The surface in question, on the bacterial acyl-CoA thioesterase YigI, centered on a charged helix near the N-terminus and extended to a neighboring strand and the C-terminal tail. An antibody Fv covered it. Structures and binding effects alike were computed, not measured, and may be mistaken.

Target sequence: MIVSDADYELKVRSSFDKQNLMKTLGAQLVAVGPGTCEIELPFSSSLGQQHGFLHAGATTSIADSAAGYAAYTLTPKGSSVLTTELKINLLSPAQGERFFARAEVLKAGKTLTVVTSKVFAVQKGQEKLCAFLTASIMTVPHAETI

Starting Fv: VH: QVQLQESGPGLVKPSETLSLTCTVSGGSISGGYYDWGWIRQPPGKGLEWIGSIYYDGSTYYNPSLKSRVTISVDTSKNQFSLKMNSMTAADTAVYYCARVIRFRRVRYNGGKIVIIDYWGQGTLVTVSS VL: QSALTQPPSVSGAPGQRVAISCTGSSALIGEEYSVHWYQQLPRTAPKLLIYGNNKRRSGVPDRFSGSQSGTSASLVITGLQPEDEADYFCQSYDNSLRAVVFGTGTKVTVL

Computed backbone of the complex, before any changes:
């Protein structure tokens, strides 16, 4: 992937730290690269559903955020991103001590970027794919302030 | 692409208040991706952090200056400002405004990382009677 | 006690290698992304050169490199050029004081 903003990691990390949902979940930005993003989420019972698995809402949130930031790495300076569409397939129970959302841009256009994001559950050192997300991410300009 | 420009008086009398404004172009303060900061450098000396502000009004001040410093933001003008009370000759310095990146450490329990990625050209403020 | 100590000056001939040390407490140095480096050319503002111990800012020549080991960080310039004559500052963040800390500064002279 070719970046138009060579300092993409600085903007992504600053933006992630200011995203209140990721703070609420306890998510951490592990890695950022050209068209890629990895978010880690430690399991907490407050994020669990009744059977002790990670709630699908939390799974979806880290998958979508990773997808958005993967796309954000490829946007020009002074641009931002918005998710316009996402679909997630919950492939197996999200049971584990921690979770990783790993996103990769499939195709970057001027306006539309298509991203895949995979969520892995980690249990006793073993990773298992538990979810797969596809997203359409729109590049929008930052407007000057009024 | 982002540019920062300091403006304000170059001369301040002892005991008076310094007031500086930084105008941001090529980027947006209200975009919420960055903090906005002030650093100073006495002539021939090192750099001293003054503080920063996030567009929601949250401020982060150098503890040694906190009692004299107010940083504010005006998102409608895409500007942020520094006021420093009770100026003395020791406050003579070049004052820089800056764009600041602040985030949590990845593998550390809640510690912060702070990086200054763009600096204004600086403005000399002389405190003289 | 929040301090980052640098040598006051270093010098080298064109083409030589120079290194600038930055030492401090384990609270300031020793973790990932701890130390950032700024170049200040004469009568100009500082600019970000290296961030996160060893990551080069876009547009910075690859003859500049950063590293960290223990409570020490280092900026290395290989193939020293006349335009590298400047002041260099390391910088970290003191989480207990909630304050940015700059190093004492190093003047690089090209002979």
């Amino acid at each position: 992937m070719i970046v138009s903003d060579a300092d993409y990691e600085l903007k992504v990390r600053s933006s992630f730290d200011k995203q209140n949902l990721m703070k609420t979940l306890g998510a951490q930005l592990v890695a950022v690269g050209p068209g890629t993003c990895e978010i880690e989420l430690p399991f907490s019972s407050s994020l669990g559903q009744q059977h002790g698995f990670l709630h699908a809402g939390a799974t979806t949130s880290i998958a979508d955020s990773a997808a958005g930031y993967a796309a954000y790495t490829l946007t020009p300076k002074g641009s931002s991103v918005l998710t316009t569409e996402l679909k997630i397939n919950l492939l197996s129970p999200a049971q584990g001590e921690r979770f990783f959302a790993r996103a990769e841009v499939l195709k970057a256009g001027k306006t539309l970027t298509v991203v895949t994001s995979k969520v892995f559950a980690v249990q006793k050192g073993q990773e298992k794919l538990c979810a797969f997300l596809t997203a359409s991410i729109m590049t929008v300009p930052h407007a000057e302030t009024i | 692409q982002v540019q920062l420009q300091e403006s304000g008086p170059g001369l301040v009398k002892p005991s008076e208040t310094l007031s500086l404004t930084c105008t941001v172009s090529g980027g947006s303060i209200s975009g919420g991706y960055y903090d906005w900061g002030w650093i100073r450098q006495p002539p021939g000396k090192g750099l001293e952090w003054i503080g920063s502000i996030y567009y929601d009004g949250s401020t982060y001040y150098n503890p040694s200056l906190k009692s004299r410093v107010t940083i504010s933001v005006d998102t409608s003008k895409n500007q942020f400002s520094l006021k420093m009370n009770s100026m003395t000759a020791a406050d003579t310095a070049v004052y820089y405004c800056a764009r600041v990146i602040r985030f949590r450490r990845v593998r550390y329990n809640g510690g912060k990382i702070v990086i200054i990625d763009y600096w204004g050209q600086g403005t000399l403020v002389t405190v003289s009677s | 006690q929040s301090a980052l100590t640098q040598p006051p000056s270093v010098s080298g001939a064109p083409g030589q290698r120079v290194a600038i040390s930055c030492t401090g407490s384990s609270a300031l140095i020793g973790e990932e992304y701890s130390v950032h480096w700024y170049q200040q050319l004469p009568r100009t503002a500082p600019k970000l050169l290296i961030y996160g111990n060893n990551k080069r800012r876009s547009g910075v020549p690859d003859r500049f490199s950063g590293s960290q080991s223990g409570t020490s960080a280092s900026l290395v310039i290989t193939g020293l050029q006349p335009e590298d004559e400047a002041d260099y500052f390391c910088q970290s963040y003191d989480n207990s004081l909630r304050a940015v800390v700059f190093g004492t500064g190093t003047k690089v002279t090209v002979l």

Numbering runs sequentially along each chain, not by an antibody convention. At the start, heavy-chain CDR-H1 and CDR-H3 met target residues L10 through K18, while the light chain reached target D7, E9, L10 and R13. Each mutant was made from the incumbent, the best design so far, and compared with it.

The first mutant was heavy-chain V106->P/Y118->I, both in CDR-H3. V106 had grazed target Q28, L29 and V30, and Y118 had brushed target K77. The predicted effect was positive, and both changes were kept. P106 packed against target R13, while I118 made no lasting contact. Proline restricts the backbone and may have steadied the loop, but neither change was tested alone.

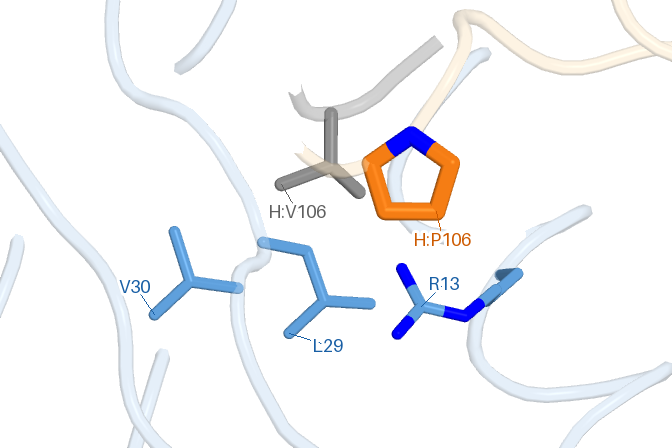
Heavy-chain V106->P beside target R13, L29 and V30, with the old side chain gray, the new one orange and target residues blue. Dashes in these pictures mark polar contacts in a single prediction; the text counts only contacts that most of the models share.

Next came heavy-chain F103->Y/N109->Q. F103 had rested against target R13 and D17, and N109 had skimmed target Q28. This mutant ranked lower and was dropped. Y103 kept the same partners, Q109 had none, and heavy-chain Y33 lost its contacts with target K18. The added hydroxyl found no hydrogen bond to the target, a possible cost, though the contacts gave no clear explanation.

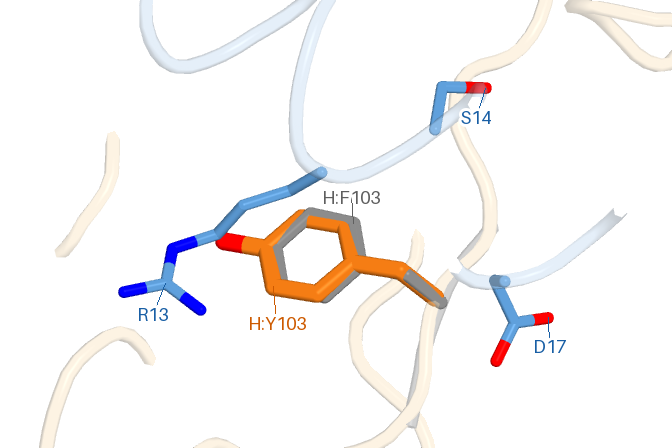
Heavy-chain F103->Y with target R13, S14 and D17.

In heavy-chain R102->Y/P106->D, the arginine had made a backbone hydrogen bond to target K18 while sitting near its like charge, and the proline had leaned on target R13. Predicted binding was reduced, so the incumbent stayed. Both new residues made only glancing contact. Losing the proline's packing and rigidity may have mattered, although the tyrosine could share the blame.

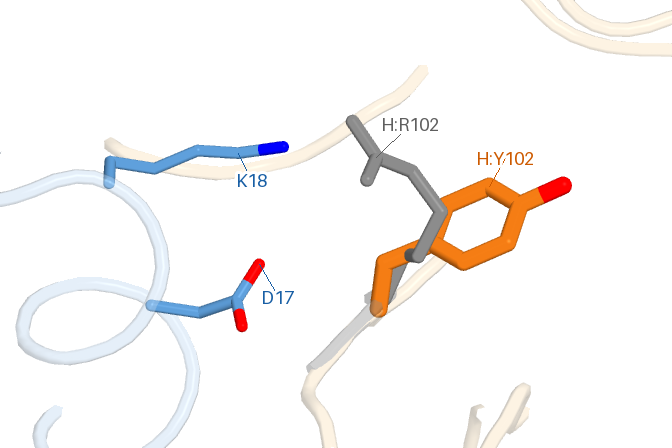
Heavy-chain R102->Y with target D17 and K18.

Heavy-chain Y34->D/R102->S replaced that same arginine along with a CDR-H1 tyrosine that only brushed target K11 and S14. The pair was predicted to be neutral and was not adopted. D34 had no stable partner and S102 made only faint contact, but heavy-chain Y55 now packed on target K18 and heavy-chain R107 on target V30. Apparently neither original side chain was essential, or the gains offset the losses.

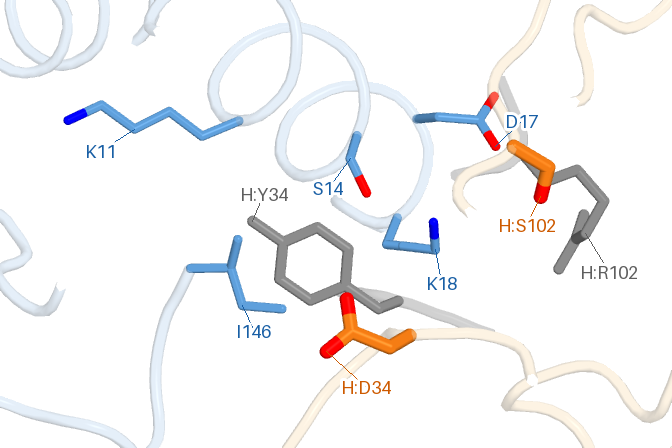
Heavy-chain Y34->D/R102->S with target K11, S14, D17, K18 and I146.

The following mutant combined heavy-chain N109->R with light-chain Y33->E. N109 lay at the margin by target Q28, whereas the CDR-L1 tyrosine had hydrogen-bonded to target E9 and packed against E9 and R13. The predicted effect was strongly negative, and the mutant was discarded. R109 found no steady partner, and E33 put a negative charge beside target E9. Repulsion and lost packing were plausible causes, though the pairing left each change's share uncertain.

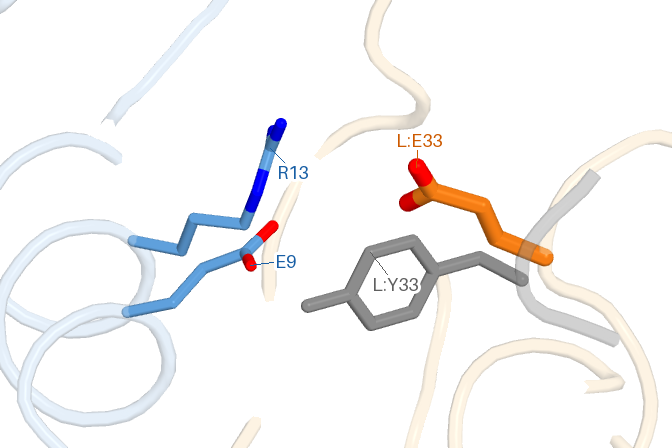
Light-chain Y33->E, from the double mutant, with target E9 and R13.

Heavy-chain G31->F was a single change in CDR-H1, where the glycine had scarcely reached target H142. Predicted binding improved, and this mutant became the incumbent. The ring packed against target S80, A143 and E144. Target E144 also gained a backbone-to-backbone hydrogen bond with heavy-chain S28 and a salt bridge with heavy-chain R99. The phenylalanine probably filled empty space between strand and tail, holding the tail where other residues could engage it.

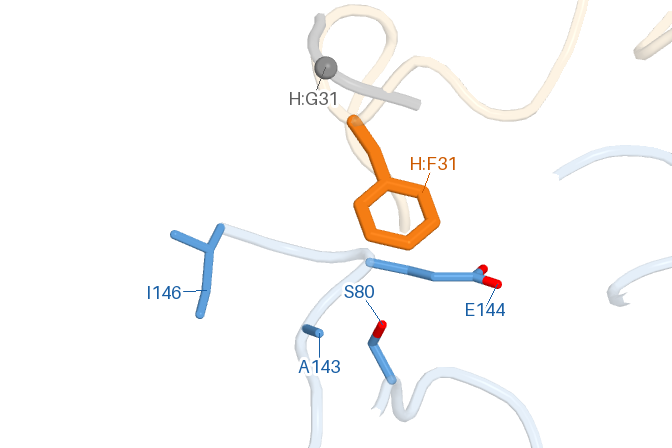
Heavy-chain G31->F with target S80, A143, E144 and I146.

Light-chain Y33->E was then tried alone, again removing the tyrosine that lay on target E9 and R13 and hydrogen-bonded to E9. It was predicted to be deleterious and was rejected. As before, the glutamate sat near the like charge of E9, with no salt bridge to R13 in compensation. This change was therefore unfavorable by itself, probably because it traded a ring and a hydrogen bond for repulsion.

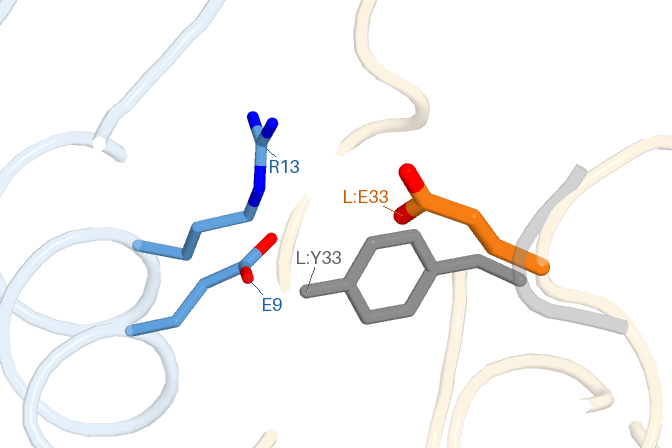
Light-chain Y33->E, as a single change, with target E9 and R13.

Heavy-chain S28->L/R102->K altered both ends of the heavy-chain interface. S28 had touched target T145 and hydrogen-bonded to the backbones of E144 and I146. In this incumbent, R102 had a salt bridge to target D17 besides its contacts with K18. The mutant ranked higher, and both changes were carried forward. L28 kept the backbone bond to E144 and packed on both T145 and I146. K102 made only slight contact, and heavy-chain R104 lost its bonds to target D17. Extra nonpolar packing on the tail may have outweighed these losses, or less crowding of positive charge near K18 may have helped; the two were not separated.

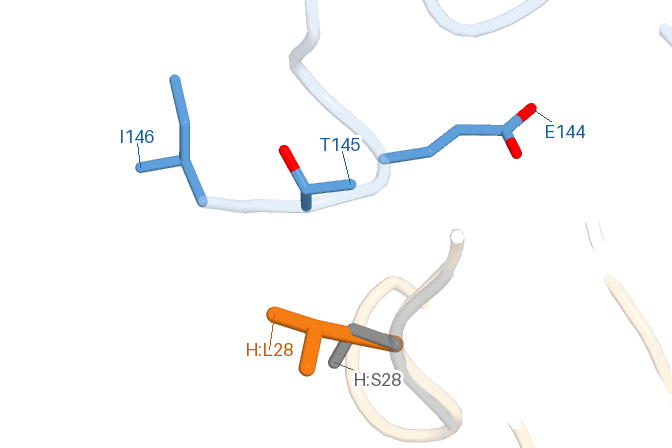
Heavy-chain S28->L with target E144, T145 and I146.

With heavy-chain D35->Y/R107->N, the residues replaced were an aspartate salt-bridged to target K18 and an arginine that grazed target Q28. The combination was expected to hurt, and the incumbent stood. Y35 hydrogen-bonded to K18 and packed against it, while N107 remained marginal. Heavy-chain F31 and Y33 both lost contact with target S80. The bulkier residue may have displaced CDR-H1 while giving up a charge pair, though it was not tested alone.

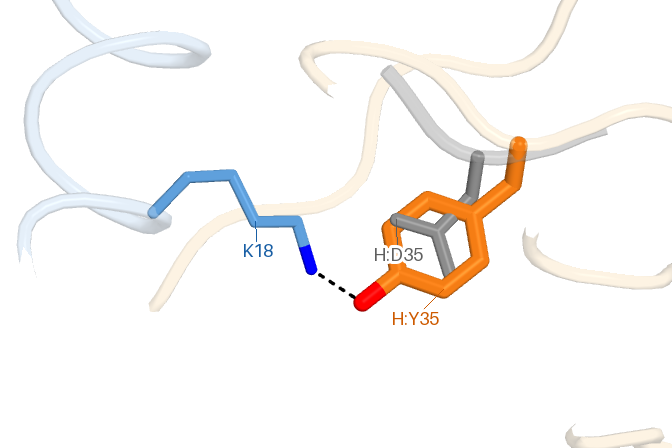
Heavy-chain D35->Y with target K18.

Heavy-chain F31->T/Y33->D exchanged two CDR-H1 rings. F31 had covered target S80, A143 and E144. Y33 had packed on target S15 and Y72, with a hydrogen bond to S80 and a backbone bond to S14. Predicted binding was sharply reduced, and neither change was kept. T31 touched target H142 instead, D33 retained only the backbone bond, and heavy-chain L28 lost its hold on target E144 through I146. The tail seemed to have lost its support, but either change could have contributed.

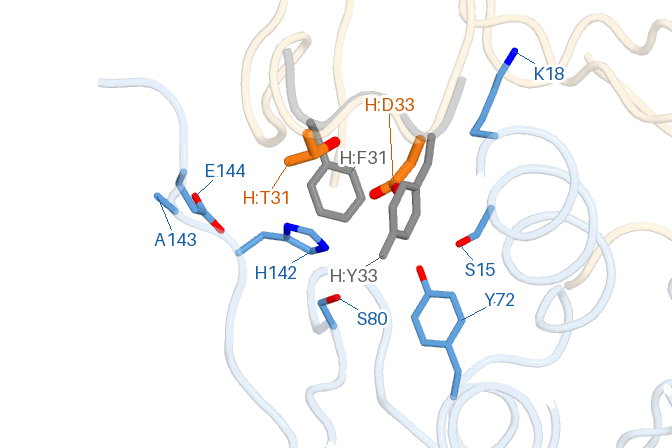
Heavy-chain F31->T/Y33->D with target S15, K18, Y72, S80, H142, A143 and E144.

Heavy-chain Y33->N replaced only that tyrosine, with its contacts to target S14, S15, Y72 and S80. Predicted binding was essentially unchanged, and the tyrosine stayed. N33 preserved the backbone bond to S14 and the packing on S15. The ring thus appeared dispensable, suggesting that the previous mutant suffered more from losing F31 or from the aspartate's charge.

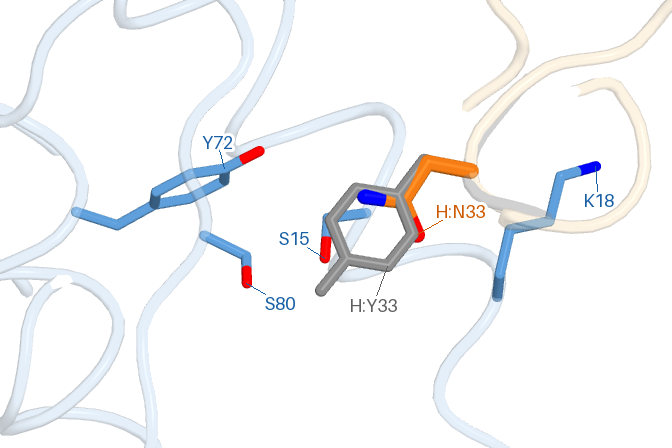
Heavy-chain Y33->N with target S15, K18, Y72 and S80.

In heavy-chain F31->W/D117->E, the phenylalanine had packed on target S80, A143 and E144, and the aspartate had just reached target L10. The mutant ranked about level with the incumbent and did not replace it. Both new residues repeated the old contacts. The site at position 31 seemed to accept a larger ring without rewarding it.

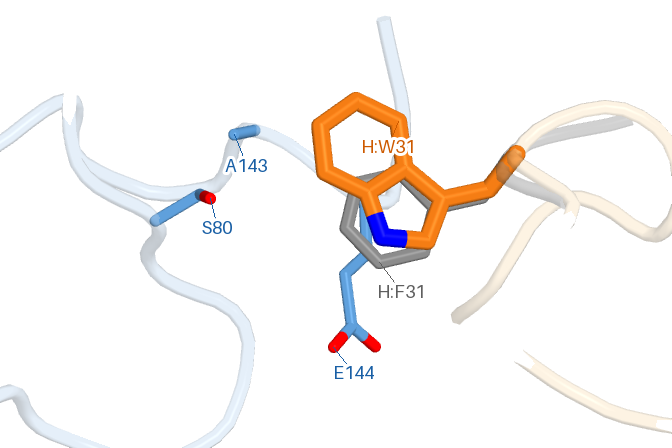
Heavy-chain F31->W with target S80, A143 and E144.

Heavy-chain L28->F changed the leucine that lay on target T145 and I146 and was backbone-bonded to E144. The predicted effect was neutral, so leucine remained. F28 reproduced all these contacts, suggesting that either nonpolar side chain covered this part of the tail adequately.

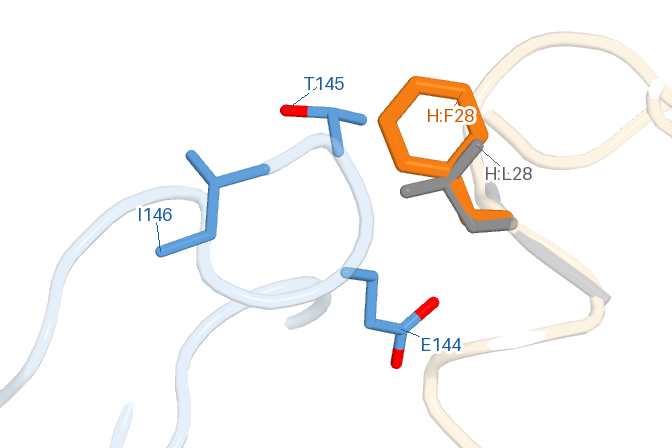
Heavy-chain L28->F with target E144, T145 and I146.

Heavy-chain I101->Q changed a CDR-H3 isoleucine that had packed against target L10 and S14. This mutant ranked far lower and was set aside. Q101 still touched L10 and added a hydrogen bond to S14, but heavy-chain Y33 lost its bonds to target S14 and S80, and heavy-chain F31 left S80. A polar amide probably fitted this snug spot poorly and disturbed the neighboring loop, at a cost the new hydrogen bond could not repay.

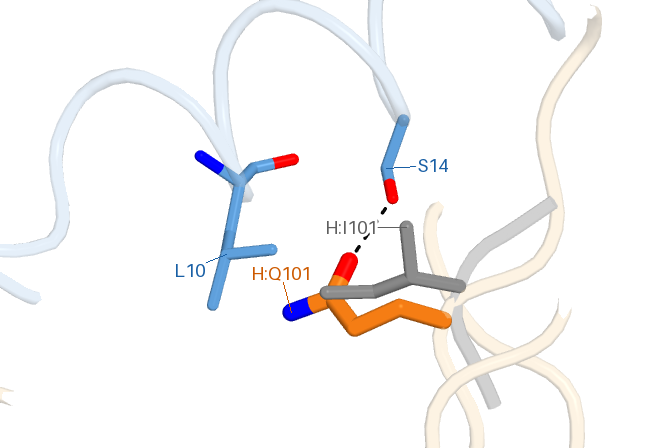
Heavy-chain I101->Q with target L10 and S14.

The best design overall carried heavy-chain S28->L/G31->F/R102->K/V106->P/Y118->I with the original light chain. It ranked far higher than the start, and its interface was predicted with confidence.

Final Fv: VH: QVQLQESGPGLVKPSETLSLTCTVSGGLISFGYYDWGWIRQPPGKGLEWIGSIYYDGSTYYNPSLKSRVTISVDTSKNQFSLKMNSMTAADTAVYYCARVIKFRRPRYNGGKIVIIDIWGQGTLVTVSS VL: QSALTQPPSVSGAPGQRVAISCTGSSALIGEEYSVHWYQQLPRTAPKLLIYGNNKRRSGVPDRFSGSQSGTSASLVITGLQPEDEADYFCQSYDNSLRAVVFGTGTKVTVL

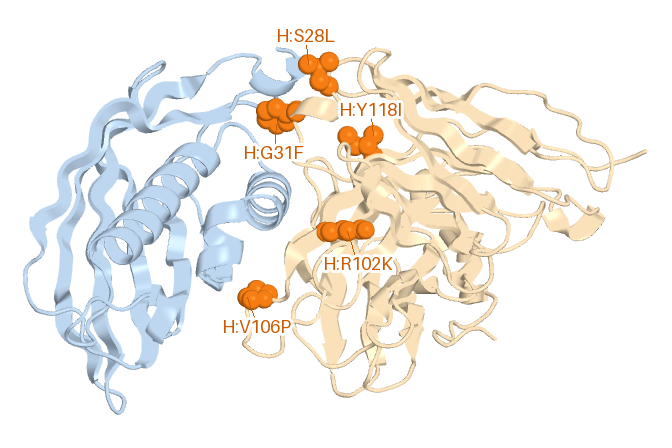
The whole final complex, with the target pale blue, the binder pale orange and side chains that differ from the start as orange spheres.

The predictions favored a binder that held both the helix and the tail. On the helix, they preferred nonpolar heavy-chain I101 against target L10 and S14, and light-chain Y33 against target E9 and R13. Less directly, they supported heavy-chain D35 opposite target K18, F103 over target R13 and D17, and P106 near target V30. Light-chain R57 and S58 engaged target D7 but were never varied.

At the tail, they favored an aromatic ring at heavy-chain 31 against target S80, A143 and E144, with leucine or phenylalanine at heavy-chain 28 over target T145 and I146. Heavy-chain 33 tolerated asparagine, and heavy-chain 102 did not need arginine. The things to avoid were a negative charge beside target E9, a polar replacement for heavy-chain I101, and stripping both rings from heavy-chain 31 and 33.